# Minibinder variants against FlgN

The target is the FlgN protein from *Paraperlucidibaca*.

Target sequence: MSLRDPALWLNELSELSGRFKDLLERELAHLSNWPVLNLPDFAQAKTQLSRQLECLESERVQWLSSQGQRERGRLAMREALHALPNGSQLLHVWEHAVSVLKACQPLNQQAGLSISLLGQQTRRSLDILTGNAALPATYGKQGQQSGGYLRGSLGQA

Starting binder: MTEEEKKQVKEIKKIIKEVMELFDELTPEGNEEARKIYEEMEEKKDPDLIAEEKLKLQEHIVKVMFKALEKVNKVLGKYVD

Structure prediction before any mutation:
């Protein structure tokens, strides 16, 4: 049986939402300092926490269904929890956890912008090293002059 | 190859192994690319080729980070109506 007492999985959700926000804040701080080789650790941690959140969401949906609820939103949670002795406290726990996860969306978006910039810089540096730097069409005919390497200073656009 | 370059190659091989493990979960195509980079590092001792392989690895790390970001967006969307 996979249906636990809601207090248990709501407490886990509260804990995971805080850990997720903390992880994203640490990732953003790391991205401003540029040691790219540590980034896979953040990707692994985010993936693991995302799987745990997916499992909790599946458990929440199953629990709501067991309580006769067809919907998944705040109204369904309020109605299902109302039948429990501490239902309004549990609803507050859920609403707070959701608010923490909502705050994670802009943090993840910020990380995406930083990662995109890193990707653009990485691709440009790689093109310079391999001689594939983007040049105007007329300049591309200068390959035999090695003209690209004469302009191979770092940060070239 | 200098001792510093040998140390860097060893550290890069460790990172590639960790990235390949993550790639199994996120993208089979990315895992194959990381494997090719690892094999090229095993075969090559030229410092200029090591610099190119570092940038190829960095490019694949960026792809892994985007896949993780996409997974995060998907799970957060389930909690936000």
């Amino acid at each position: 049986m996979s249906l636990r007492d809601p207090a248990l999985w709501l407490n886990e959700l509260s804990e995971l939402s805080g850990r997720f926000k903390d992880l994203l804040e640490r990732e953003l701080a790391h991205l401003s300092n540029w040691p790219v080789l540590n980034l896979p650790d953040f990707a692994q941690a985010k993936t693991q926490l995302s799987r745990q959140l997916e499992c909790l969401e599946s458990e929440r949906v199953q629990w709501l269904s067991s309580q006769g609820q067809r919907e998944r939103g705040r109204l369904a949670m309020r109605e299902a929890l109302h039948a429990l002795p501490n239902g309004s406290q549990l609803l507050h726990v859920w609403e707070h956890a959701v608010s923490v996860l909502k705050a994670c969306q802009p943090l993840n978006q910020q990380a995406g912008l930083s990662i995109s910039l890193l990707g653009q810089q990485t691709r440009r540096s790689l093109d310079i090293l391999t001689g594939n730097a983007a040049l105007p069409a007329t300049y591309g005919k200068q390959g035999q002059q090695s003209g690209g390497y004469l302009r191979g200073s770092l940060g070239q656009a | 190859m200098t001792e510093e370059e040998k140390k860097q190659v060893k550290e890069i091989k460790k990172i590639i192994k960790e990235v390949m493990e993550l790639f199994d979960e996120l993208t089979p195509e990315g895992n194959e690319e990381a494997r090719k980079i690892y094999e090229e590092m095993e075969e090559k001792k030229d410092p200029d080729l090591i610099a190119e392989e570092k940038l190829k690895l960095q490019e694949h790390i960026v792809k892994v980070m985007f896949k993780a970001l996409e997974k995060v967006n998907k799970v957060l969307g389930k909690y936000v109506d």

All structures and effects on binding are computed, not measured, and each outcome reflects how a structure prediction model rates the interface.

## 1. Ala51Val and Ile61Leu

In the binder's third helix, Ala51 grazes target Leu129, and Ile61 rests on target Leu39 and Pro40. The variant scores below its parent, the starting design. Val51 remains peripheral, while Leu61 loses Leu39, so isoleucine's shape may fit this nonpolar patch better.

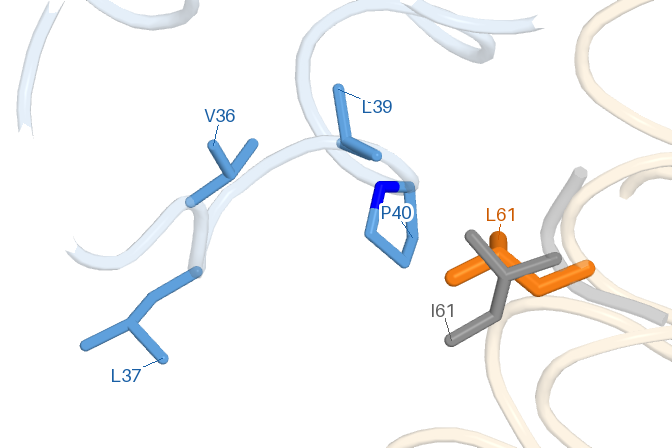
Ile61Leu beside target Val36, Leu37, Leu39 and Pro40, with the old side chain gray, the new one orange and target residues blue. In every panel, a dashed line is a polar contact in that particular model; the text goes by what most predictions agree on, which may be fewer bonds.

## 2. Ala51Gln, Glu52Pro and Phe66Leu

Binder Ala51 and Glu52 lie by target Leu129 and Thr130, while Phe66 covers target Ile115 and Ser116. The result is a predicted loss. Gln51 and Pro52 only brush the target, and Leu66 gives up Ser116. Proline may strain the helix, and leucine may cover too little surface.

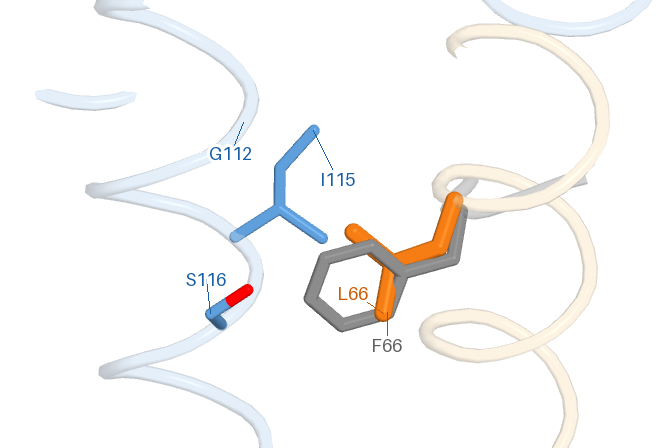
Phe66Leu near target Gly112, Ile115 and Ser116.

## 3. Glu53Tyr and Lys71Arg

On helix 3, Glu53 has no lasting target contact, and Lys71 lies against target Thr47 and Ser50. This pair gives a predicted gain and becomes the parent. Tyr53 also finds no partner, but Arg71 adds a salt bridge to target Glu54, despite nearby target Arg51. That bridge may help, though neither mutation is tested alone.

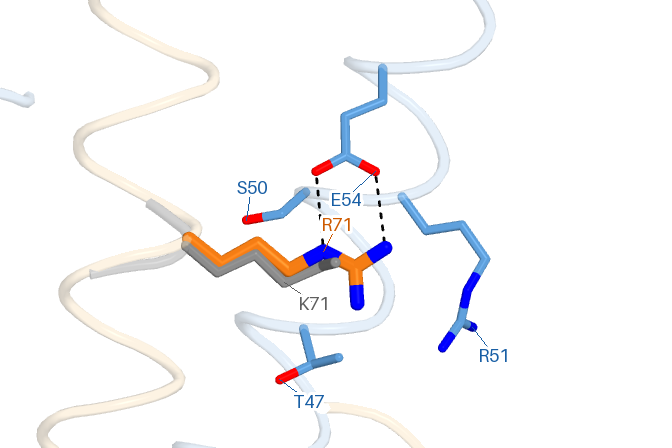
Lys71Arg among target Thr47, Ser50, Arg51 and Glu54.

## 4. Met65Phe and Phe66Val

Midway along helix 3, Met65 nestles among target Leu39, Ala43 and Ile115, with Phe66 on target Ile115 and Ser116. The variant scores below the parent. Phe65 keeps those partners and reaches target Glu27, but Val66 only skims Ile115. A rigid ring at 65 or reduced coverage at 66 could be responsible.

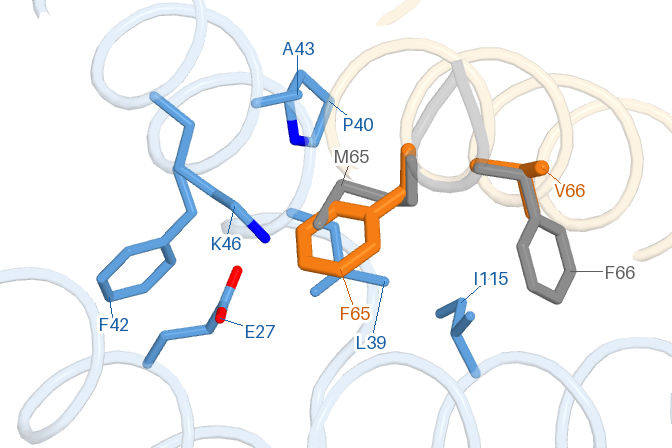
Met65Phe and Phe66Val near target Glu27, Leu39, Ala43 and Ile115.

## 5. Ala68Tyr and Tyr79Leu

Binder Ala68 touches target Ala43. At the end of helix 3, Tyr79 meets target Leu13, Leu53, Glu57, Trp94 and Leu101 and hydrogen-bonds to the target backbone. A predicted loss follows. Tyr68 adds target Thr47, while Leu79 loses Leu13, Trp94 and the hydrogen bonds. The cost may come from bulk at 68 or the missing polar tip at 79.

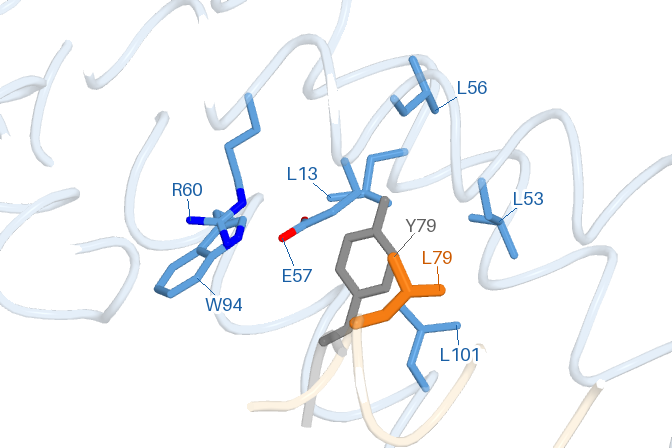
Tyr79Leu among target Leu13, Leu53, Glu57, Trp94 and Leu101.

## 6. Gln58Ser and Ile61Trp

Binder Gln58 touches target Val36 and hydrogen-bonds to target Thr122. In this parent, Ile61 rests on target Leu37 and Pro40. The variant scores far below the parent. Ser58 loses Val36 and the hydrogen bond, and Trp61 retains only Pro40. Serine is probably too short, and tryptophan may be too bulky.

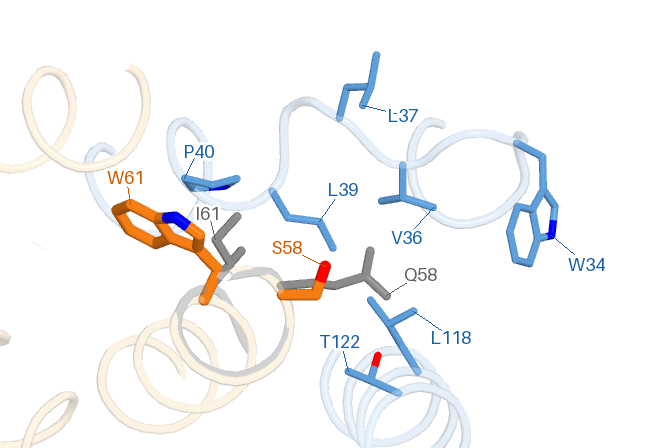
Gln58Ser and Ile61Trp near target Val36, Leu37, Pro40 and Thr122.

## 7. Met65Lys, Val72Ile and Leu76Lys

Along helix 3, Met65 contacts target Leu39, Ala43 and Ile115; Val72 meets target Phe20, Lys46 and Asn108; and Leu76 touches target Leu101, Cys104 and Gln105. The predicted loss is large. The binder can no longer be placed reliably, so its new contacts are unknown. Burying two charges in largely nonpolar sites is a likely cause.

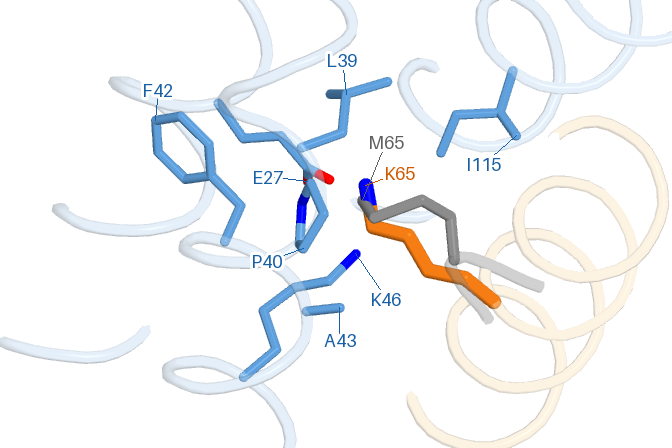
Met65Lys, overlaid on the parent's pose, near target Leu39, Ala43 and Ile115.

## 8. Ile61Asn, Met65Val and Tyr79Leu

Binder Ile61 and Met65 cover the patch around target Leu37, Leu39 and Pro40, while Tyr79 bonds to the backbone of target Leu53 and Glu57. This combination scores below the parent. Asn61 scarcely reaches Pro40, Val65 keeps methionine's partners, and Leu79 again lacks the hydrogen bonds. Poorer packing at 61 and lost bonding at 79 may both contribute.

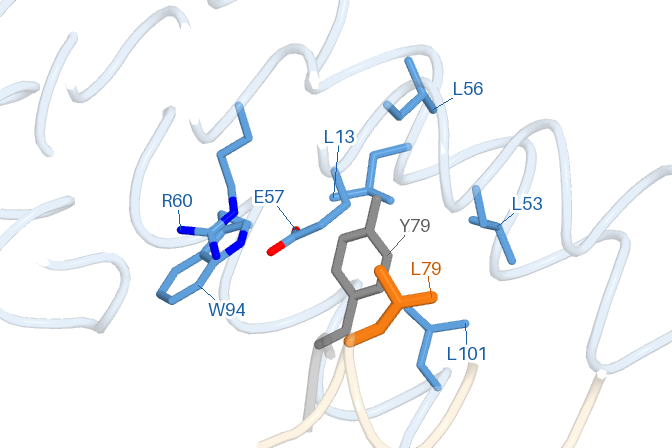
Tyr79Leu beside target Leu13, Leu53, Glu57 and Leu101.

## 9. Leu55Val and Glu59Asp

Early in helix 3, Leu55 lies on target Ser125, Leu126 and Leu129, and Glu59 forms a salt bridge with target Arg123. Shortening both brings a predicted loss. Each keeps its partners and adds target Thr122, so the contacts do not explain the result.

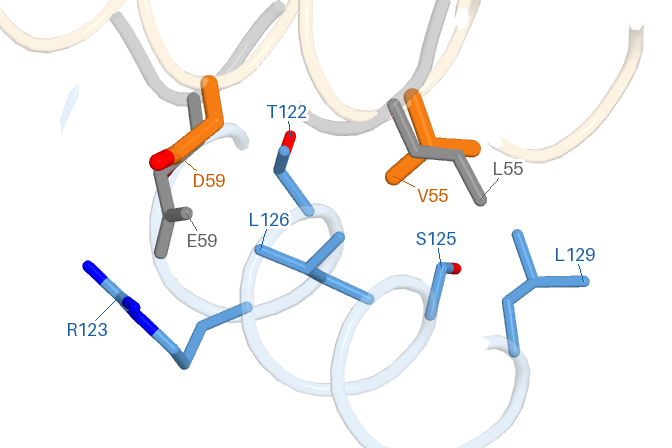
Leu55Val and Glu59Asp near target Thr122, Arg123, Leu126 and Leu129.

## 10. Leu69His, Val72Asn and Asp81Thr

Binder Leu69 and Val72 both contact target Asn108, while terminal Asp81 has no steady partner. The variant scores about level with the parent, which is retained. His69 adds hydrogen bonds to Asn108, and Asn72 leaves that residue but bonds to target Ser50. These polar links may offset lost hydrophobic packing.

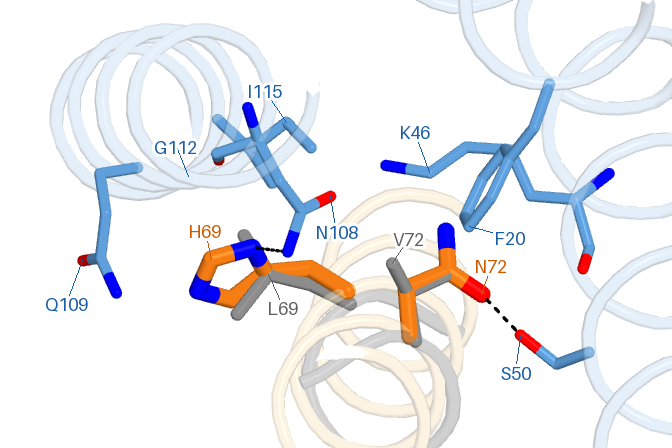
Leu69His and Val72Asn among target Phe20, Lys46, Ser50 and Asn108.

## 11. Ile15Thr and Arg71Lys

Ile15, in binder helix 1, touches target Leu37, and Arg71 pairs with target Glu54. The prediction is essentially unchanged, so the parent stays. Thr15 still meets Leu37 and Lys71 keeps the salt bridge, suggesting that either positive side chain serves at 71.

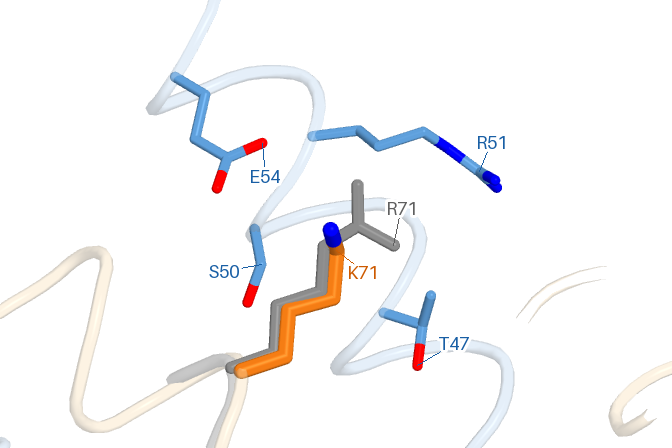
Arg71Lys beside target Thr47, Ser50, Arg51 and Glu54.

## 12. Asn73Glu and Lys78Tyr

Binder Asn73 hydrogen-bonds to target Asn108, and Lys78 lies against target Glu57, near target Arg72. Neither a gain nor a loss is predicted, and the parent stands. Glu73 keeps the bond and Tyr78 still touches Glu57, which may explain the tolerance. Binder Tyr79 loses its bonds to the target backbone, so these appear dispensable.

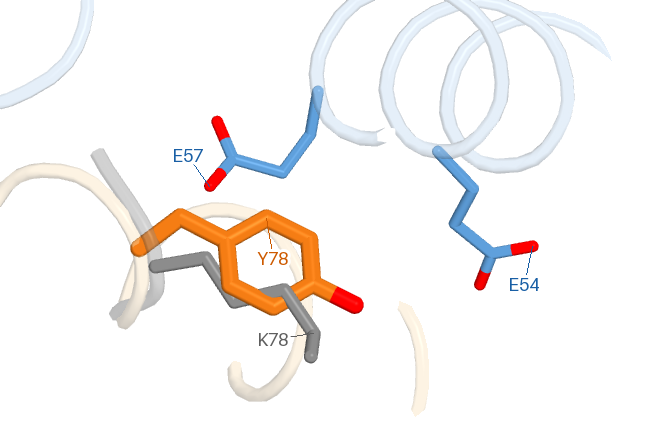
Lys78Tyr near target Glu54 and Glu57.

## 13. Glu25Lys, Leu26Asn and Arg71Lys

Glu25, ending binder helix 1, forms a salt bridge with target Arg51. Leu26, in the following loop, touches target Thr47, and Arg71 pairs with target Glu54. The variant scores far above the parent and replaces it.

Lys25 has no steady target contact, Asn26 hydrogen-bonds to target Thr47 and the backbone of target Gln44, and Lys71 keeps its bridge. Binder Phe23 now meets target Leu37 and Pro40, binder Pro28 reaches Gln44, and binder Ile15 leaves Leu37. A polar loop anchor may reseat this region, though no single mutation can take the credit.

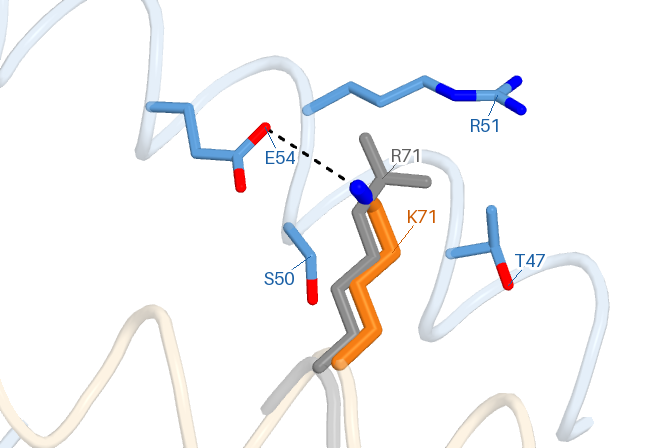
Arg71Lys among target Thr47, Ser50, Arg51 and Glu54.

## 14. Glu52Asp, Leu55Ile and Phe66Tyr

Binder Glu52 touches target Thr130; Leu55 meets target Thr122, Ser125 and Leu126; and Phe66 covers target Ile115 and Ser116. The variant roughly ties with the parent and is not kept. Asp52 and Ile55 shift toward target Leu129, while Tyr66 retains both partners. These conservative swaps probably preserve the fit.

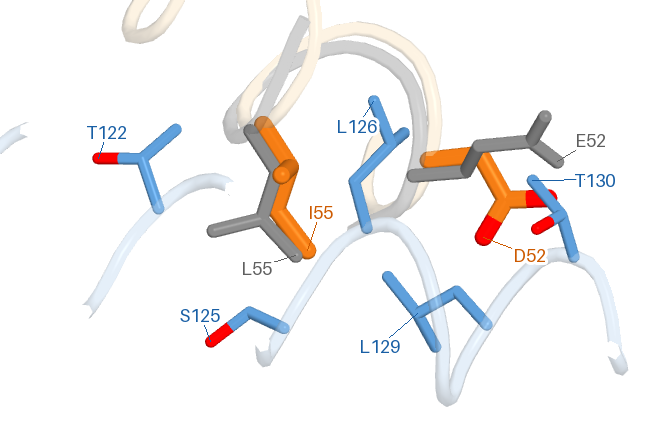
Leu55Ile and Glu52Asp near target Thr122, Leu126, Leu129 and Thr130.

## 15. Glu59Ala and Lys78Arg

Binder Glu59 pairs with target Arg123, and Lys78 rests on target Glu57. Little change is predicted, leaving the parent in place. Ala59 loses the salt bridge, and Arg78 only brushes target Glu54 and Glu57, suggesting that neither original contact contributes much.

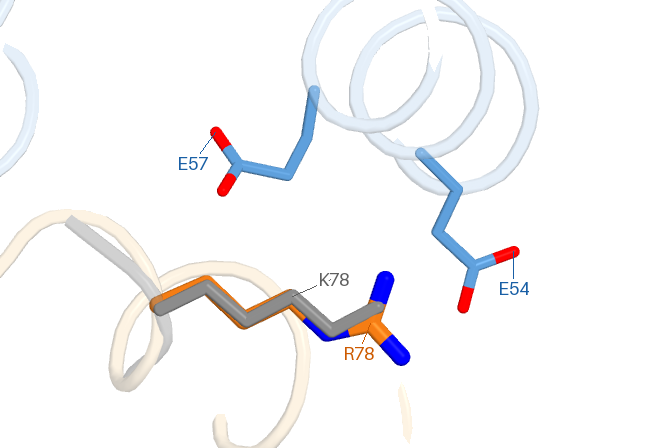
Lys78Arg beside target Glu54 and Glu57.

## 16. Ala51Thr and Tyr79Lys

Binder Ala51 skims target Leu129. Tyr79 sits among target Leu13, Leu53 and Leu101 and hydrogen-bonds to target Glu57. The variant scores on a par with the parent, which remains. Thr51 stays peripheral, while Lys79 loses Leu13 and Leu53 but forms a salt bridge with Glu57. That pairing, unavailable to leucine, may compensate for the ring.

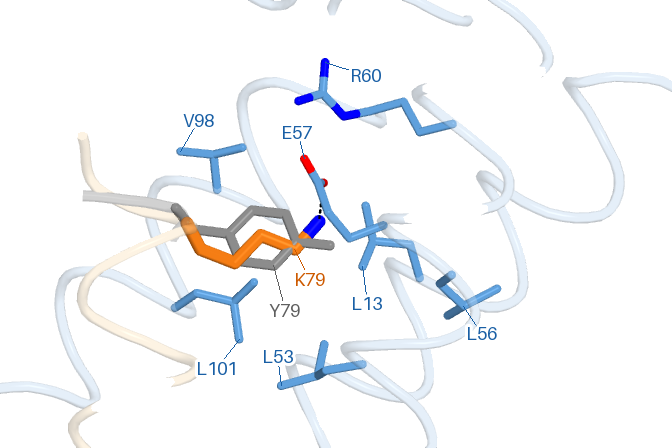
Tyr79Lys among target Leu13, Leu53, Glu57, Arg60 and Leu101.

## 17. Arg35Phe, Ala51Val and Ile61Ala

Arg35, in binder helix 2, bonds to the backbone of target Leu37 and pairs with target Asp41. Ala51 grazes target Leu129, and Ile61 covers target Val36, Leu37 and Pro40. The outcome is a predicted loss. Phe35 touches Leu37 without either polar link, Val51 settles against Leu129, and Ala61 meets only target Leu39 and Pro40. Lost bonding at 35 and reduced bulk at 61 are both plausible causes.

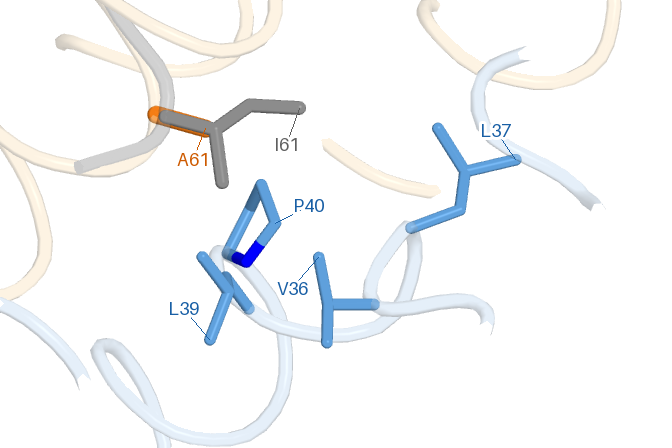
Ile61Ala beside target Val36, Leu37, Leu39 and Pro40.

## The best design and what FlgN favors

Variant 13 is the best design and scores far above the start. It carries Glu25Lys, Leu26Asn and Glu53Tyr, with position 71 restored to lysine.

Final binder: MTEEEKKQVKEIKKIIKEVMELFDKNTPEGNEEARKIYEEMEEKKDPDLIAEYKLKLQEHIVKVMFKALEKVNKVLGKYVD

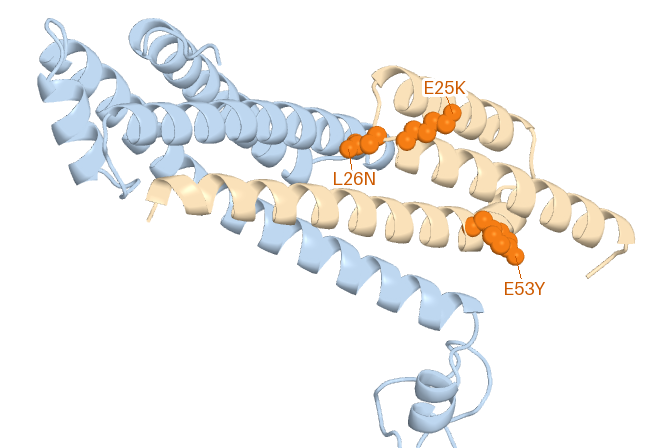
The final complex, with the target pale blue, the binder pale orange and side chains that differ from the start as orange spheres.

The predictions favor a hydrophobic face along binder helix 3: isoleucine at 61, methionine at 65, an aromatic ring at 66 and leucine at 76. Around it they favor polar links, from Gln58 to target Thr122, from lysine or arginine at 71 to target Glu54, and from tyrosine or lysine at 79 to target Glu57. The best design also engages the target from Leu37 to Thr47 through binder Phe23, Asn26 and Arg35. Binder positions 73 and 78 appear tolerant.

The predictions disfavor lysines at 65 and 76, replacing Ile61, shortening Gln58, smaller aliphatic residues at 66, leucine at 79 and proline at 52. Since every variant combines mutations, each of these preferences is an inference.